Student: Which surface of the target does this binder cover? The target is the LPS export ABC transporter protein LptC, from the Bacteroidota/Chlorobiota group.

Target sequence: MEDQKMRPARYLSLFMVTALLFAGTACNKFVVKNVDYSHKIESVLTPDETGSVTDVRHGISFNINPFLKQEFGEDSSHTVDEVRLIRDSKGYYFITANDFKHVYVMEPEKSELKLENRIKVSDSGLNAPAFNMRDTMVQLIQSDSNTVVTLSAKGKIKQEEQS

Starting minibinder: QEEEEEVFSDEELEALFEAYQSAKAQYMRIAKLLKKMISSGGDPSKVEELKQILLDLKENLQEIYEEYVVQKYLKAIAEAQQ

Tutor: Two binder helices cover target residues around H39 to V44, the loop at V56 and R57, and the strands and loops from A128 to V148. Every structure and outcome here is predicted, not measured. Each round applies swaps to the parent, the best design so far.

Student: What do S22T, L33M and E63D do?

Tutor: They are predicted to be tolerated, without gain, so the parent stays. On helix 1, T22 still meets target V44, and M33 only grazes the region around target I141. On helix 2, the shorter D63 loses a faint contact with target H39.

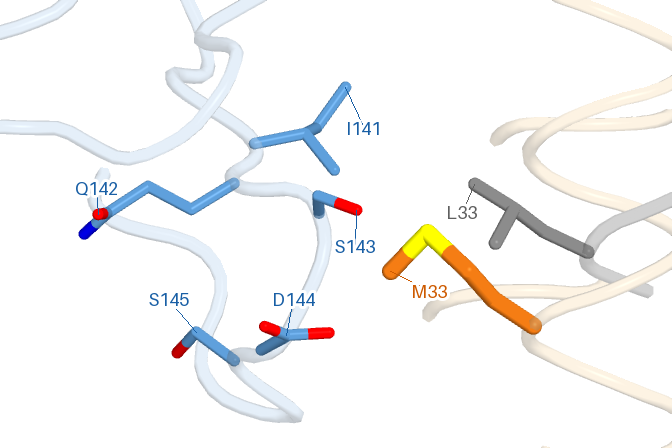
L33M near target I141 and S143, with the old side chain gray, the new one orange and target residues blue. Each close-up shows one of several predicted models, with close polar atoms joined by dashes; some don't hold up in repeat predictions, and the text doesn't count them.

Student: And A23W with V70Y?

Tutor: They are predicted to be very damaging, and no reliable pose emerges. A23 sits against target I41, where tryptophan may not fit, though replacing V70, beside target Y11, could also matter.

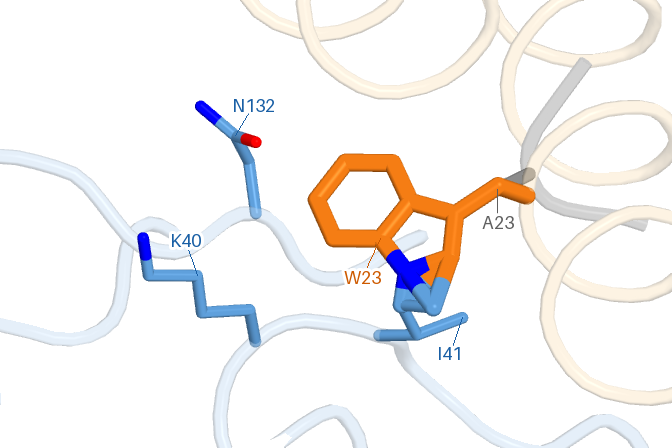
A23W near target K40, I41 and N132.

Student: What about E49L and I64F?

Tutor: Predicted affinity is far lower. On helix 2, L49 keeps target V148 but loses the hydrogen bond to target Q139. The bulkier F64 reaches target R57, which binder A19 leaves as the pose shifts. Either swap could be responsible.

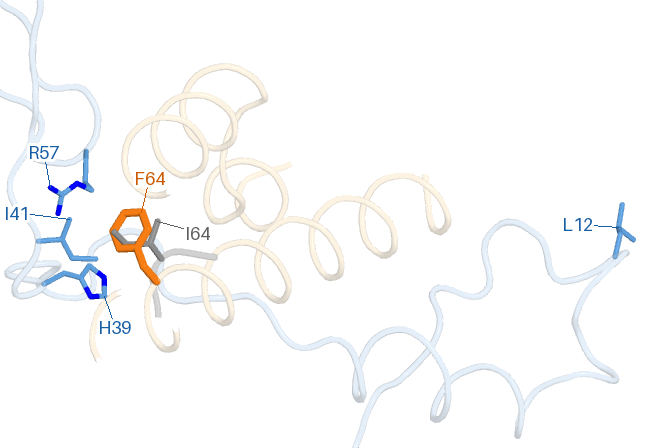
I64F near target H39, I41 and R57.

Student: A23P, R29V and E63M?

Tutor: The calculation strongly disfavors them and cannot place the binder reliably. Proline may distort helix 1, and valine cannot reproduce an arginine side chain's hydrogen bonding near the backbone of target A128.

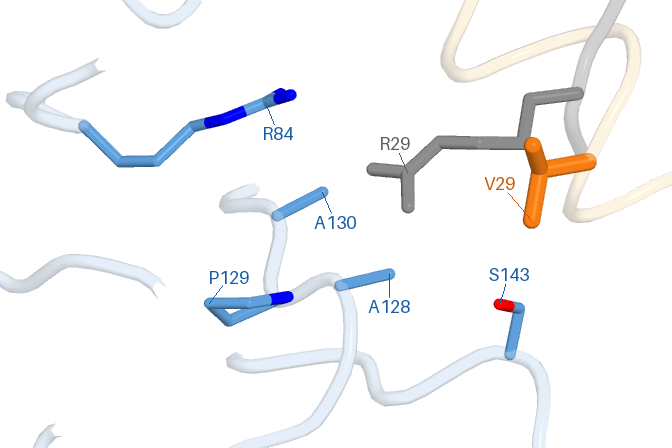
R29V near target R84 and A128.

Student: How do S22L, R29A and Y73F fare?

Tutor: They are predicted to destabilize the complex greatly, leaving the pose uncertain. Leucine might crowd target V44, and alanine might lose R29's link to target A128. Y73 has no lasting contact to lose.

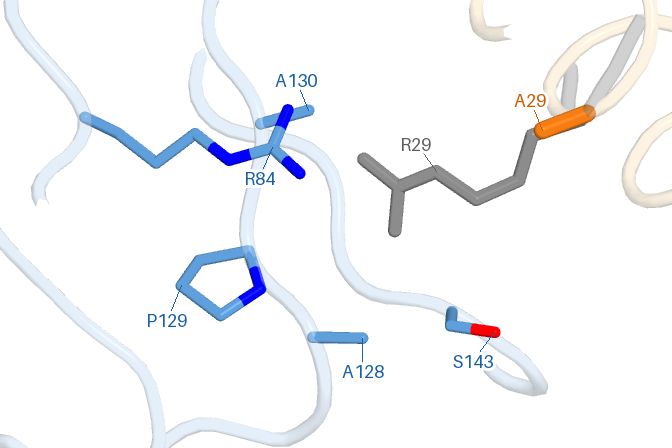
R29A, overlaid on the parent's pose, near target R84 and A128.

Student: What about S22N, L33M and K36R?

Tutor: These are predicted to strengthen binding, and the variant becomes the parent. N22 keeps target V44, M33 now rests against target S143 and N146, and R36 has no steady partner. Flexible methionine may suit that loop, but L33M also appears in the neutral first round, so it cannot take sole credit.

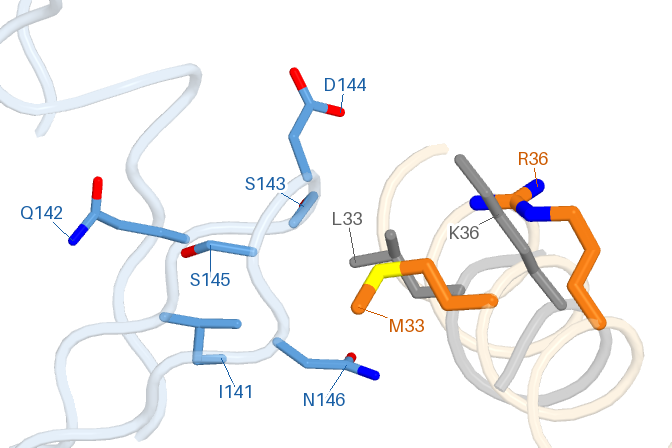
L33M and K36R near target S143 and N146.

Student: And I30V with E49Q?

Tutor: Predicted affinity is higher, and both carry forward. The smaller V30 draws back from target I141. Q49 gives up a salt bridge to target R134 and a hydrogen bond to target Q139, bonding to target Q159 instead. Binder R36 and Q52 gain hydrogen bonds to target N146 and R134, respectively, so the benefit may come from the binder resettling.

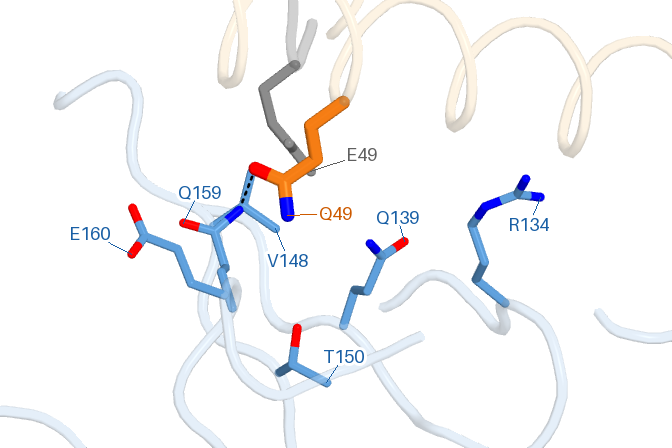
E49Q near target R134, Q139, V148 and Q159.

Student: I64V and E67L?

Tutor: They are predicted to weaken binding and are dropped. V64 keeps target I41 but loses target H39, while L67 forfeits glutamate's hydrogen bond to that histidine. Loosening this part of helix 2 is a plausible cause.

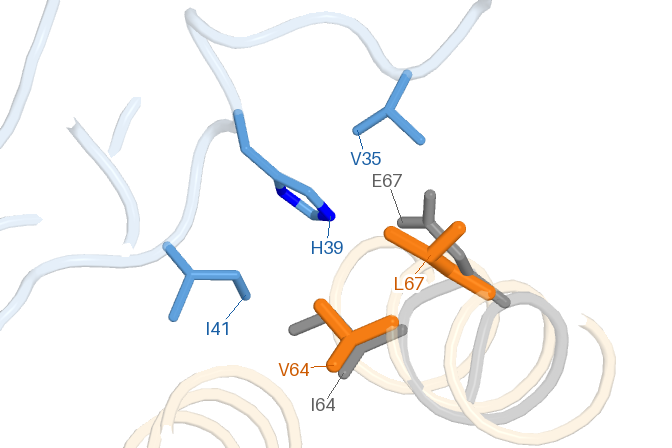
I64V and E67L near target H39 and I41, with the parent overlaid on the new pose.

Student: What happens with E18P, R29M and D56N?

Tutor: Predicted affinity is much lower. N56 still hydrogen-bonds to target N132 but, being neutral, loses the salt bridge to target R134. M29 meets target S143, and P18 may disrupt helix 1. The lost charge and the proline are both suspects.

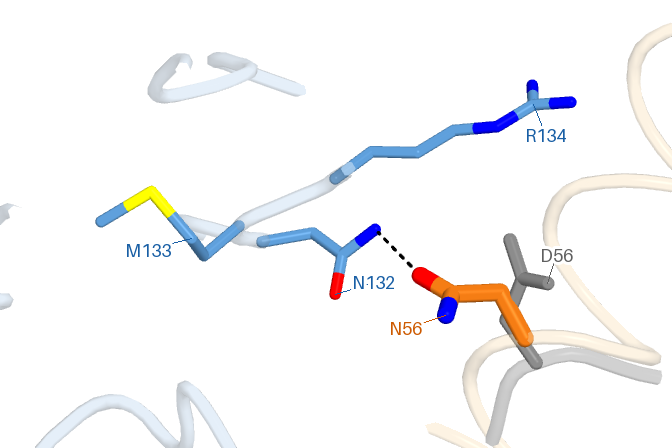
D56N near target N132 and R134, with the parent overlaid on the new pose.

Student: F8Y and L57E?

Tutor: These are predicted to be severely damaging, with no dependable pose. F8, in a binder loop, has no steady target partner. L57 lightly brushes target I41 and N132, and a charge there may be costly to bury.

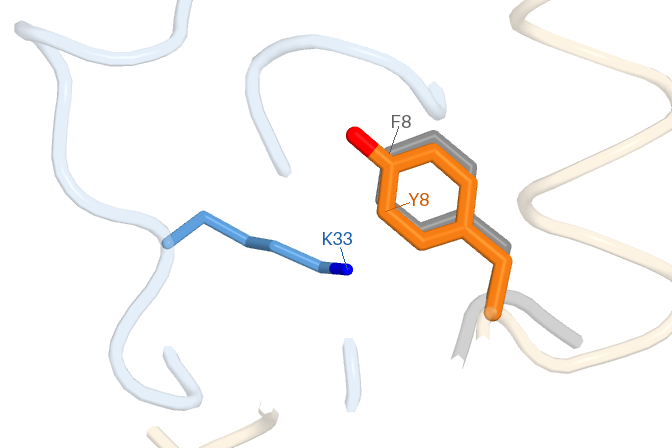
F8Y, overlaid on the parent's pose, near target K33.

Student: How about Q26K and S40E?

Tutor: The calculation favors them, giving a new parent. Where Q26 only skims the surface, K26 forms a salt bridge with target E42, lies against target A130 and hydrogen-bonds to the backbone of target F131. Binder E40 makes no steady contact, so the long, positive lysine is the likelier cause, though it is not tested alone.

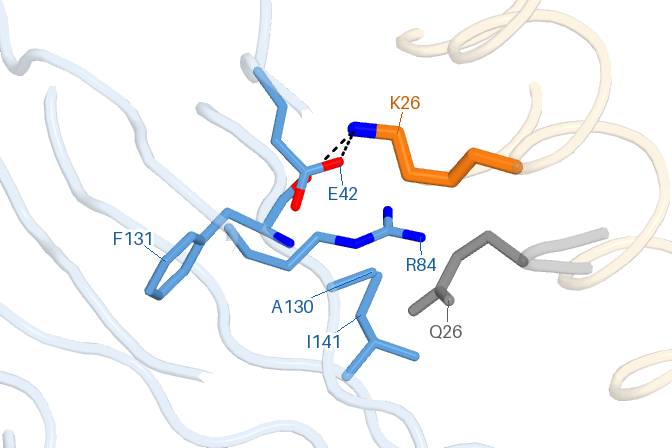
Q26K near target E42, A130 and F131.

Student: I38E and L50V?

Tutor: Predicted affinity is about the same, so the parent stays. Binder position 38 has no steady contact either way, and V50, like leucine, only grazes target V148.

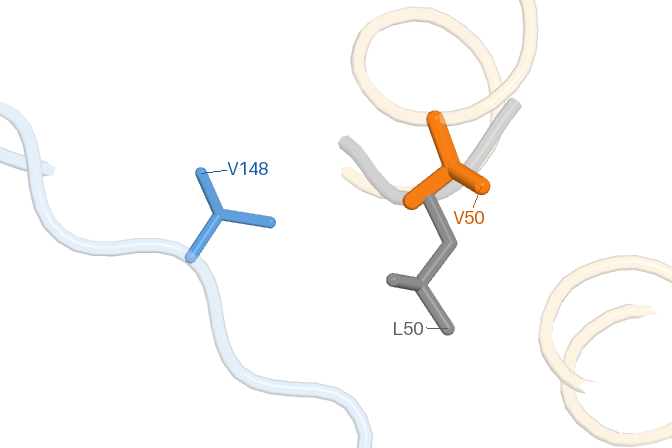
L50V near target V148.

Student: What do R29Y and R36Q do?

Tutor: They are predicted to be tolerated but are not kept. Y29 removes a positive charge near target R84 and hydrogen-bonds to the backbone of target A128 and S143, while Q36 loses arginine's bond to that same serine. Gains and losses may cancel.

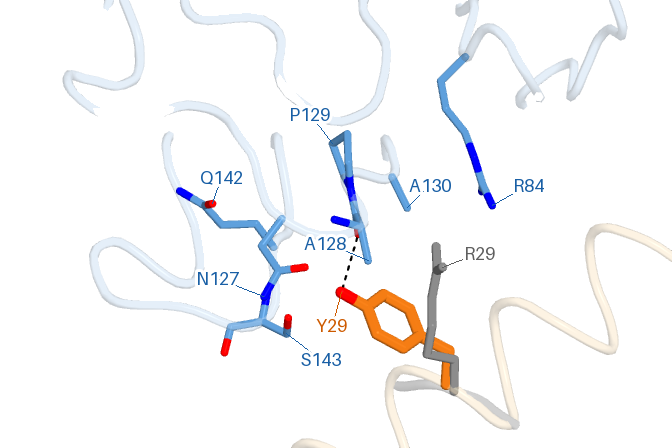
R29Y near target R84, A128 and S143.

Student: E12Q and E48Q?

Tutor: The calculation is indifferent, and the parent stands. Binder residue 12 brushes target V56 with or without its charge, and residue 48 has no lasting partner.

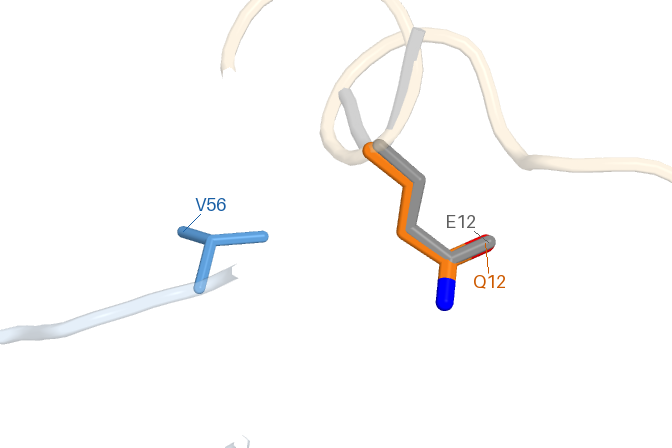
E12Q near target V56.

Student: And E12Q with Q52D and E63D?

Tutor: Predicted binding is essentially unchanged, so none is kept. D52 gains a salt bridge to target R134, while the shorter D63 loses one to target K40, perhaps an even trade.

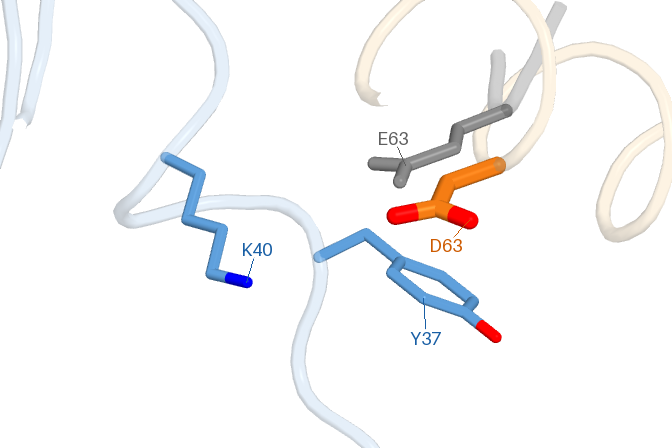
E63D near target Y37 and K40.

Student: F8M, Q49I and E59D?

Tutor: They are predicted to be neutral, leaving the parent in place. M8 and D59 make no steady contacts, and I49 meets target V148 as glutamine does. This parent therefore does not seem to need a polar residue at 49.

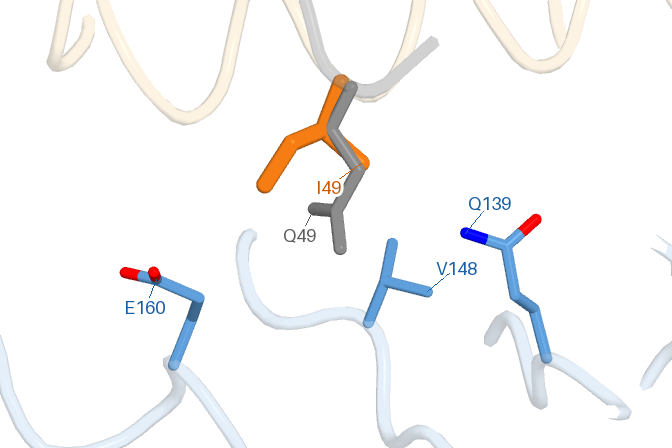
Q49I near target Q139 and V148.

Student: What about E3D and V70I?

Tutor: Predicted affinity holds level, and neither is kept. These binder positions have no steady target contact before or after the swaps.

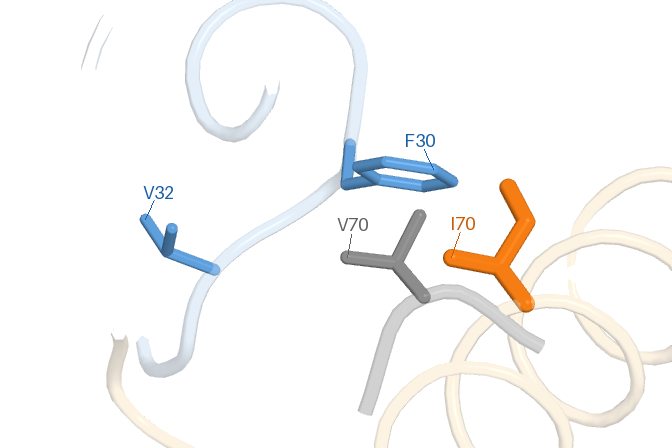
V70I near target F30 and V32.

Student: Which design comes out best overall?

Tutor: The one carrying S22N, Q26K, I30V, L33M, K36R, S40E and E49Q. The calculation favors it far above the start and models its interface confidently.

Its sequence: QEEEEEVFSDEELEALFEAYQNAKAKYMRVAKMLKRMISEGGDPSKVEQLKQILLDLKENLQEIYEEYVVQKYLKAIAEAQQ

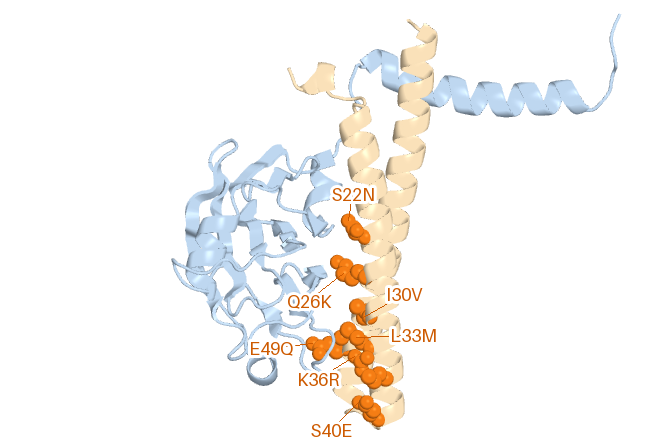
The final complex, with the target pale blue, the binder pale orange and side chains that differ from the start as orange spheres.

Student: So what does this target want from a binder?

Tutor: On helix 1, the predictions favor a long positive side chain at 26 facing target E42, and methionine at 33 against target I141 to S143. The favored design also has alanines at 15 and 19 against target V56 and R57, asparagine at 22 beside target V44, and arginine at 36 bonding to the backbone of target S143.

On helix 2, they favor hydrophobic I53 against target I141 and V148, I64 against target I41, and acidic D56 beside target N132 and R134. Binder E63 reaches target K40, and it joins binder E67 against target Y37.

They disfavor variants with proline in helix 1, bulky hydrophobic residues at 22 or 23, a charge at 57, a neutralized 56 or a resized 64. Each of those swaps comes with others, so the individual warnings are inferences.